User: What surface of this Haemophilus DUF1643 domain-containing protein does my nanobody cover?

Target: MEYLIDVYLTDAENNYRYALGSQSEKTLFVIGLNPSTACDKTPDNTIRKVMGLAEYNGYTSFIMLNLYPKRDTYPDDLPDEADKKILEENLSIIYELIKKEKKANILLAWGNNIFSRAYLLDSIKMIYKKLESCNPNWFQVGTLTKRGQPRHPLYVSYQAFTPIDMDDYLKTL

Starting nanobody: QLQLVESGGGLVQAGGSMRLSCAASRNIDFFTVGWHRQAPGKQRELVAKILVSVTNYADSVKGRFTISRDNTKNTVYLQMNSLKVEDTAVYYCAAYSLQTHETYWGQGTQVTVSS

This is the structural model for those sequences.
Amino acid sequence: MEYLIDVYLTDAENNYRYALGSQSEKTLFVIGLNPSTACDKTPDNTIRKVMGLAEYNGYTSFIMLNLYPKRDTYPDDLPDEADKKILEENLSIIYELIKKEKKANILLAWGNNIFSRAYLLDSIKMIYKKLESCNPNWFQVGTLTKRGQPRHPLYVSYQAFTPIDMDDYLKTL
Amino acid sequence: QLQLVESGGGLVQAGGSMRLSCAASRNIDFFTVGWHRQAPGKQRELVAKILVSVTNYADSVKGRFTISRDNTKNTVYLQMNSLKVEDTAVYYCAAYSLQTHETYWGQGTQVTVSS
């Protein structure tokens, strides 16, 4: 899979990245924790792994999304509280991208760091509720972590995606 | 390129209502579109903005003004109610692309609120 970006949604100051990737007839949507350094010209290690996982599973493009769009290499440096408007904008952008698909395929990929901030847990609950009418397919790589979370792409080998029961998953949060 | 055409301005008595329109020359789904105003001798200020469905308002207009959009017409509206003399200004539509990071401005429309 070549790194060709036609969806790159950021703020003017490049503090927030809402989406990164491209659309095709077979697009994998991926929800990570938050964006790091990848941009429209240069992937990071997480994005390279996402591209490999997508290709291994027969996808021709990917769109990277996040629970919170604040750029940071280290999740521990995320703000203690979310900007409510940024959370709402992120949710709305995810919805607009997903609703264009007949039945979107969504890989969950945030790892255990979802526990670092309460608003990350709130974010996935809001996303799931907002996407109910779109009825997407929800996936993980392999099995959940020992703490019950979808695995981060850097810590998995290339393998087939596994469906996840989101109602059961969300009860554990 | 994106062109923005404002309409709907004019003269209105205080307490009245007016609706401004900003017609875009193409799809604006991933643009932050807003209304700014500039009164004589003052700096241009943000009045309201919308990104997808998320709205923001200046404190001076909260509860009186409503920003909305019609995706089928690529048009953003500013409904202005309970108008005050201090709302008198040239109102400009602006659109910021989340994709290209470019900002586009309309030519402005005059709103005059008489006492």

Advisor: It covers two neighboring patches. CDR1 and CDR2 lie against a helical face, where the target's K85, E88, E89 and E96 border the hydrophobic I93 and L97. CDR3 follows a target strand and loop from D6 to A12. Numbering is sequential along each chain, with no antibody scheme. All structures and binding outcomes here are computed estimates, not measurements.

User: Binder F30 rests against target L9, I93, E96 and L97, while Y96 hydrogen-bonds to the target backbone at D11 and A12. Is predicted binding gained or reduced with F30S and Y96L?

Advisor: Sharply reduced, with no reliable bound arrangement. Serine probably leaves the hydrophobic patch uncovered, and leucine lacks tyrosine's hydroxyl, but the two effects can't be separated.

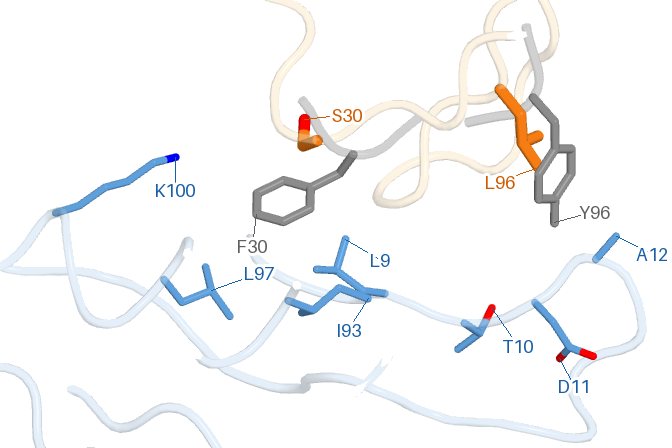
F30S and Y96L near target L9, D11, A12, I93 and L97, with old side chains gray, new ones orange and target residues blue. Dashes in these pictures mark polar contacts in a single prediction; only those that persist from model to model count as bonds in the text.

User: Binder V52 touches target S92 and E96; Q99 touches target L9 and hydrogen-bonds to the backbone of D6 and Y8. Quick sanity check on V52W with Q99L: gain, loss, or wash?

Advisor: A large predicted loss, and the variant can't be placed with confidence. Tryptophan may crowd the helix, while leucine's side chain cannot replace glutamine's hydrogen bonds.

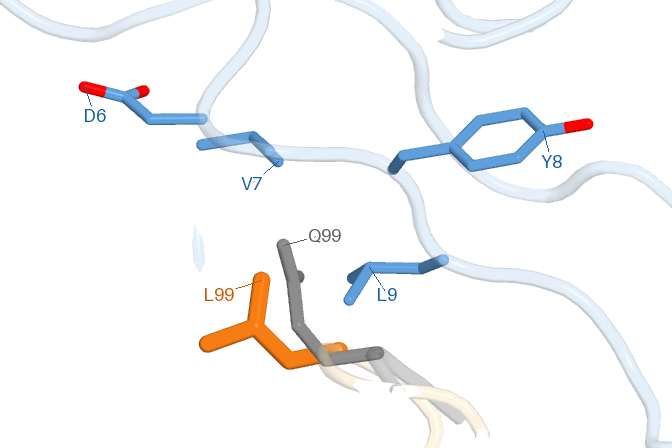
Q99L beside target D6, V7, Y8 and L9.

User: Binder L51 leans on target E89, and V52 on S92 and E96. Does L51W with V52K reduce binding?

Advisor: Yes, predicted binding falls steeply, and no dependable pose emerges. Lysine might seem suited to nearby glutamates, but either larger side chain could fit poorly against the helix.

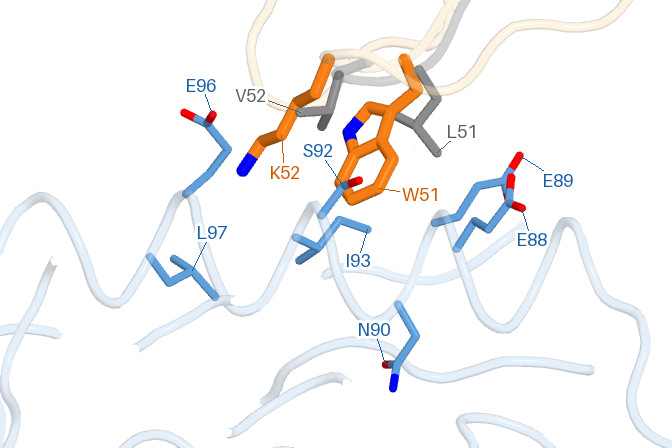
L51W and V52K overlaid on the incumbent's pose, near target E89, S92, I93 and E96.

User: Binder V54 sits against target E88 and E89. Is binding gained or reduced when V54H accompanies V52K?

Advisor: Greatly reduced in the prediction, with the placement uncertain. Compact valines may suit this face better, though neither mutation is tested alone.

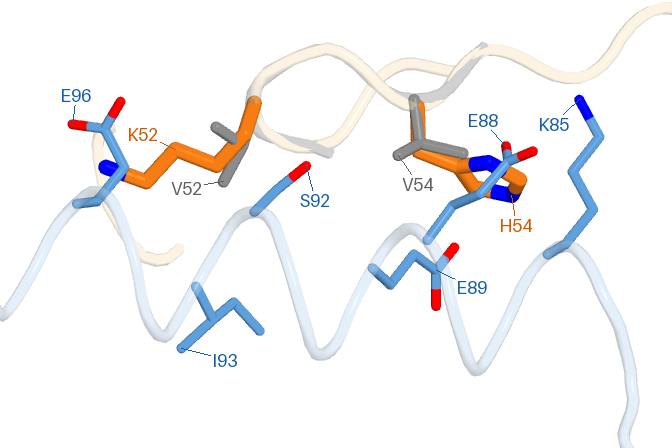
V54H and V52K overlaid on the incumbent's pose, near target E88, E89, S92 and E96.

User: Binder L98 contacts target L9 and Y18 and pairs backbones with T10, next to Q99's hold on the same strand. L98D with Q99G: gain, loss, or wash?

Advisor: A heavy computed loss, leaving no trustworthy contacts to inspect. Aspartate brings charge to a hydrophobic spot, and glycine removes a side chain and may loosen CDR3.

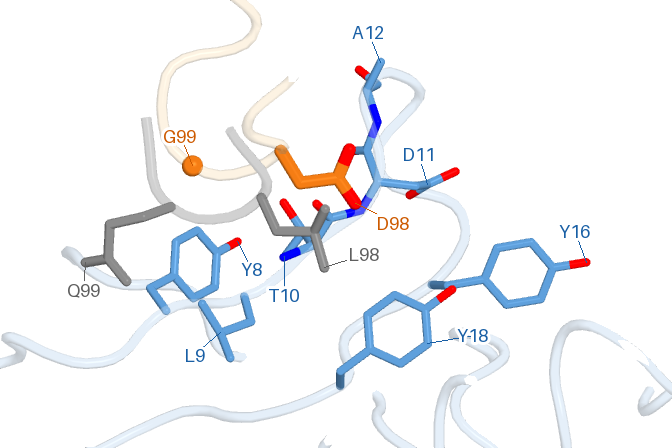
L98D and Q99G overlaid on the incumbent's pose, near target Y8, L9, T10 and Y18.

User: In CDR2, S53 hydrogen-bonds to target S92. Does S53D reduce binding?

Advisor: No, it increases predicted binding, so this variant replaces the starting design as the incumbent. D53 keeps the bond to S92. Attraction to the target's nearby K130 might help, but the contacts themselves don't explain the gain.

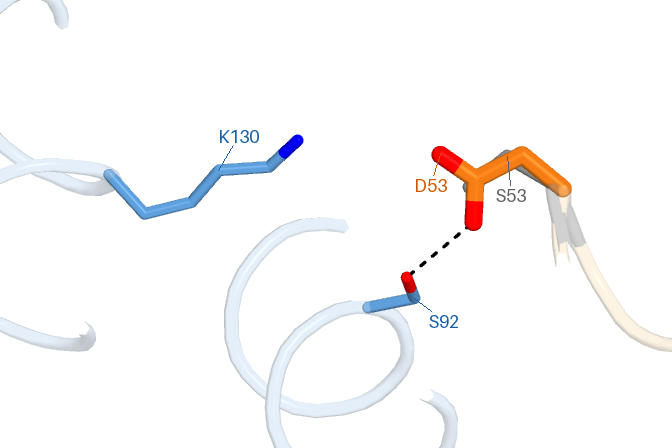
S53D with target S92 and K130.

User: Binder N56 only grazes target K85 and E89. Is binding gained or reduced with N56P?

Advisor: Predicted binding is much reduced, with no convincing pose. Proline restricts the backbone and removes its amide hydrogen, so it may distort CDR2 even where the side chain does little.

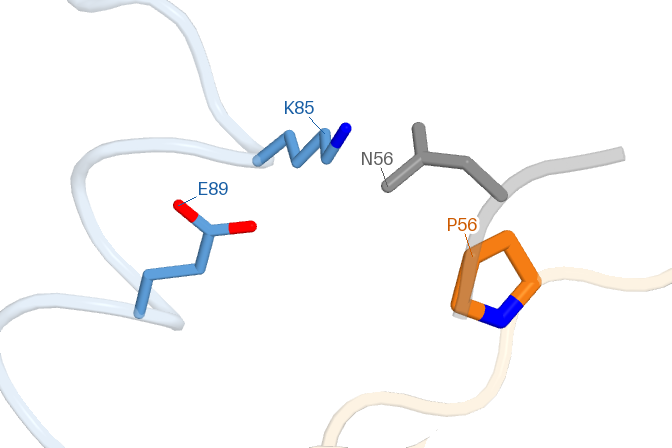
N56P near target K85 and E89.

User: Binder V54 meets target E88 and E89, and Q99 bonds to the target strand's backbone. V54K with Q99W: gain, loss, or wash?

Advisor: A large modelled loss, and the binding geometry is unresolved. Any attraction between lysine and the glutamates may be outweighed by poor fit or by losing glutamine's hydrogen bonds.

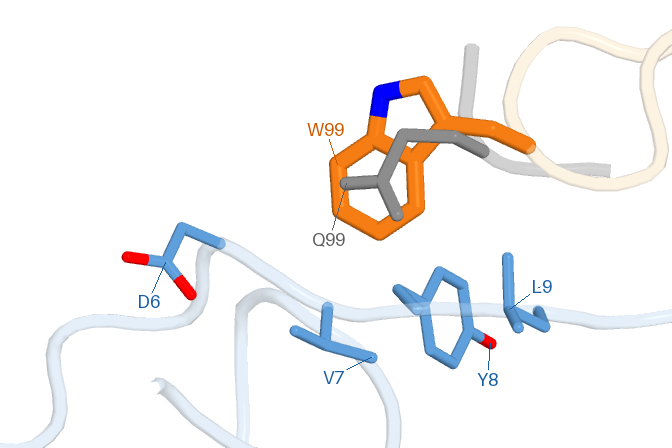
Q99W beside target D6, V7, Y8 and L9.

User: In the incumbent, L51 touches target E89, and Y96 touches target A12 and bonds to its backbone. Does L51F with Y96I reduce binding?

Advisor: Yes, it reduces predicted binding. F51 reaches target I93 as well as E89, while I96 makes no lasting contact. Binder H101 adds contacts along target T10 to A12, but Q99 loses its bond to the target's Y8 backbone. The larger ring may shift how the nanobody sits.

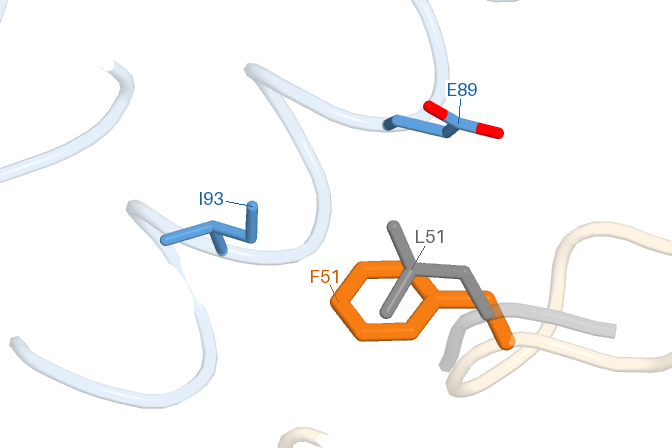
L51F against target E89 and I93.

User: Binder H101 touches and hydrogen-bonds to target T10, and Y96 still meets A12. Is binding gained or reduced with Y96I and H101R?

Advisor: Gained, by the prediction, and both mutations join the incumbent. R101 keeps the T10 bond and stretches across target Y8, D11 and A12, while I96 again has no steady partner. Arginine's reach plausibly helps, although this pair doesn't isolate it.

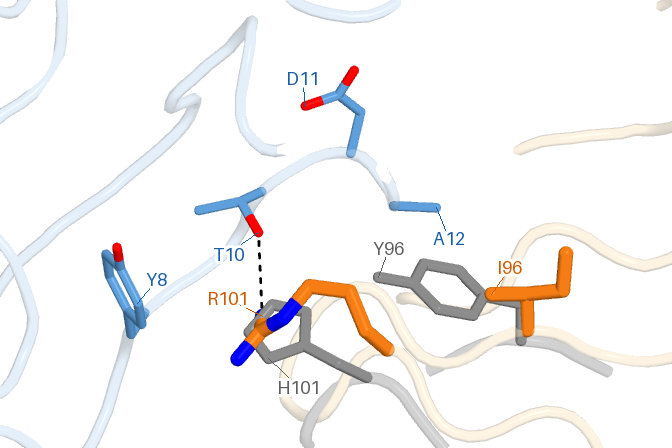
H101R and Y96I with target Y8, T10, D11 and A12.

User: Binder F30 covers target L9, I93, E96 and L97. Quick check on F30W: gain, loss, or wash?

Advisor: A predicted wash, so F30 stays. Tryptophan covers the same residues. Elsewhere, binder D29 no longer sits close to target E96 and R101 reaches target N14, but Q99 loses hold of target Y8. The patch seems to accept either aromatic side chain.

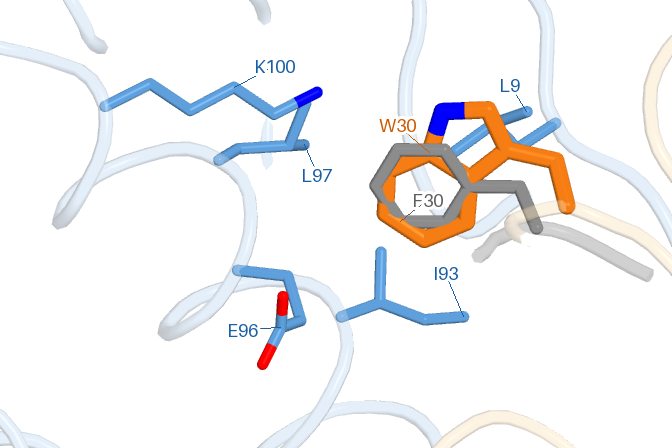
F30W among target L9, I93, E96, L97 and K100.

User: Binder T55 bonds through its backbone to target K85, and R101 spans target Y8, T10, D11 and A12. Does T55W with R101H reduce binding?

Advisor: Yes, computed binding drops. W55 keeps the backbone bond, and H101 holds target T10 to A12 but misses Y8. Binder L98 and Q99 also lose packing against target Y18 and Y8, respectively. Histidine's shorter reach may loosen CDR3, though tryptophan could contribute.

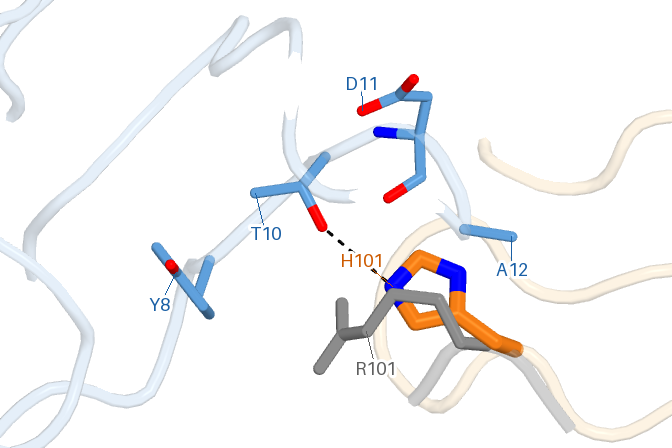
R101H with target Y8, T10, D11 and A12.

User: Binder L98 nestles against target L9 and Y18, with its backbone bonded to T10. Is binding gained or reduced with L98S alone?

Advisor: Severely reduced in the model, with no reliable pose. Serine could make the same backbone bond, so leucine's hydrophobic bulk is probably what matters.

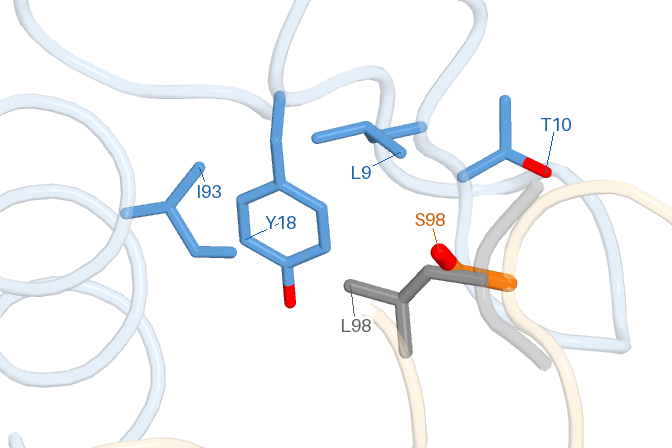
L98S overlaid on the incumbent's pose, near target L9, T10, Y18 and I93.

User: Binder V54 still lies against target E88 and E89. Is V54Y a gain, a loss, or a wash?

Advisor: A predicted loss. Tyrosine keeps those contacts and adds target K85. Binder D29 and K49 gain salt bridges to target K100 and E89, respectively, and L51 reaches target I93. However, K85 loses its bond to binder T55 and its contact with N56. The ring may displace CDR2 at a cost the new contacts don't repay.

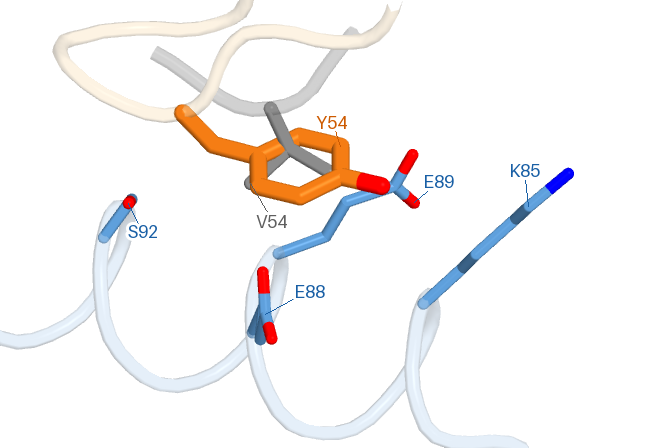
V54Y near target K85, E88, E89 and S92.

User: Binder D29 sits close to the similarly charged target E96, and N56 touches target K85. Does D29L with N56D reduce binding?

Advisor: No, predicted binding increases, and this variant becomes the incumbent. L29 rests against E96, D56 stays against K85, and binder R101 adds packing with target T10. Removing repulsion and placing an acid near lysine could both help, although no D56 salt bridge appears.

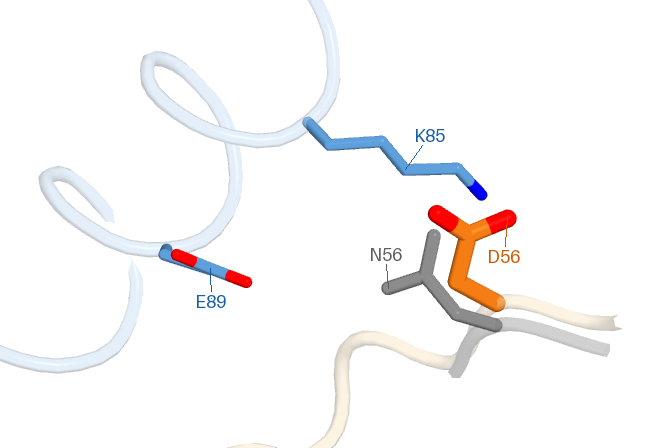
N56D near target K85 and E89.

User: Binder V52 contacts target S92 and E96. Q99 now lies along target V7, Y8 and L9, bonding to Y8's backbone. Is binding gained or reduced with V52F and Q99N?

Advisor: Reduced, according to the prediction. F52 adds target I93, and binder D56 forms a salt bridge with target K85. N99 keeps the Y8 bond but packs only against L9. Binder D53, L98 and R101 lose, respectively, the bond to target S92 and packing with Y18 and T10. A bulkier residue on the helix and a shorter one on the strand may unsettle both patches.

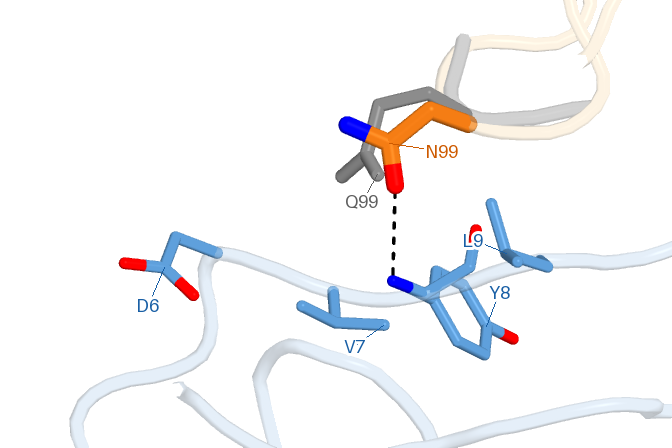
Q99N beside target D6, V7, Y8 and L9.

User: Which design comes out best overall?

Advisor: The incumbent carrying D29L, S53D, N56D, Y96I and H101R. It is predicted to bind far better than the start, with a confidently modelled interface.

Final nanobody: QLQLVESGGGLVQAGGSMRLSCAASRNILFFTVGWHRQAPGKQRELVAKILVDVTDYADSVKGRFTISRDNTKNTVYLQMNSLKVEDTAVYYCAAISLQTRETYWGQGTQVTVSS

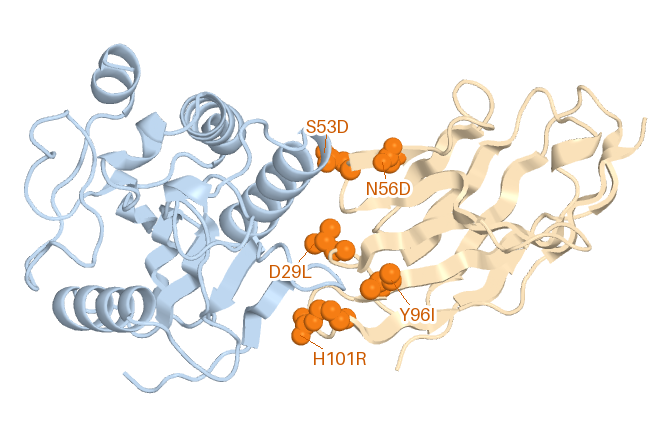
The whole final complex, with the target pale blue, the binder pale orange and side chains that differ from the start as orange spheres.

User: What does this target want from a binder?

Advisor: The predictions favor hydrophobic anchors around target L9: an aromatic at binder position 30, also covering target I93 and L97, and leucine at 98, reaching target Y18. Along the strand and loop, they favor long hydrogen-bonding side chains, the binder's Q99 and R101. Tyrosine at binder position 96 is dispensable, at least alongside R101.

On the helix, they favor keeping the binder's modest aliphatic residues L51, V52 and V54, along with T55's backbone bond to target K85. Aspartate suits binder position 53, by target S92. Leucine at 29, facing target E96, and aspartate at 56, facing K85, are favored as a pair.

They argue against proline at binder position 56, small polar residues at 98 and tyrosine at 54. Other bulky or positive replacements at 51, 52 and 54, serine at 30 and substitutes for Q99 also fare poorly, though only paired mutations support that. Extra contacts alone do not ensure better predicted binding, especially when established ones are lost.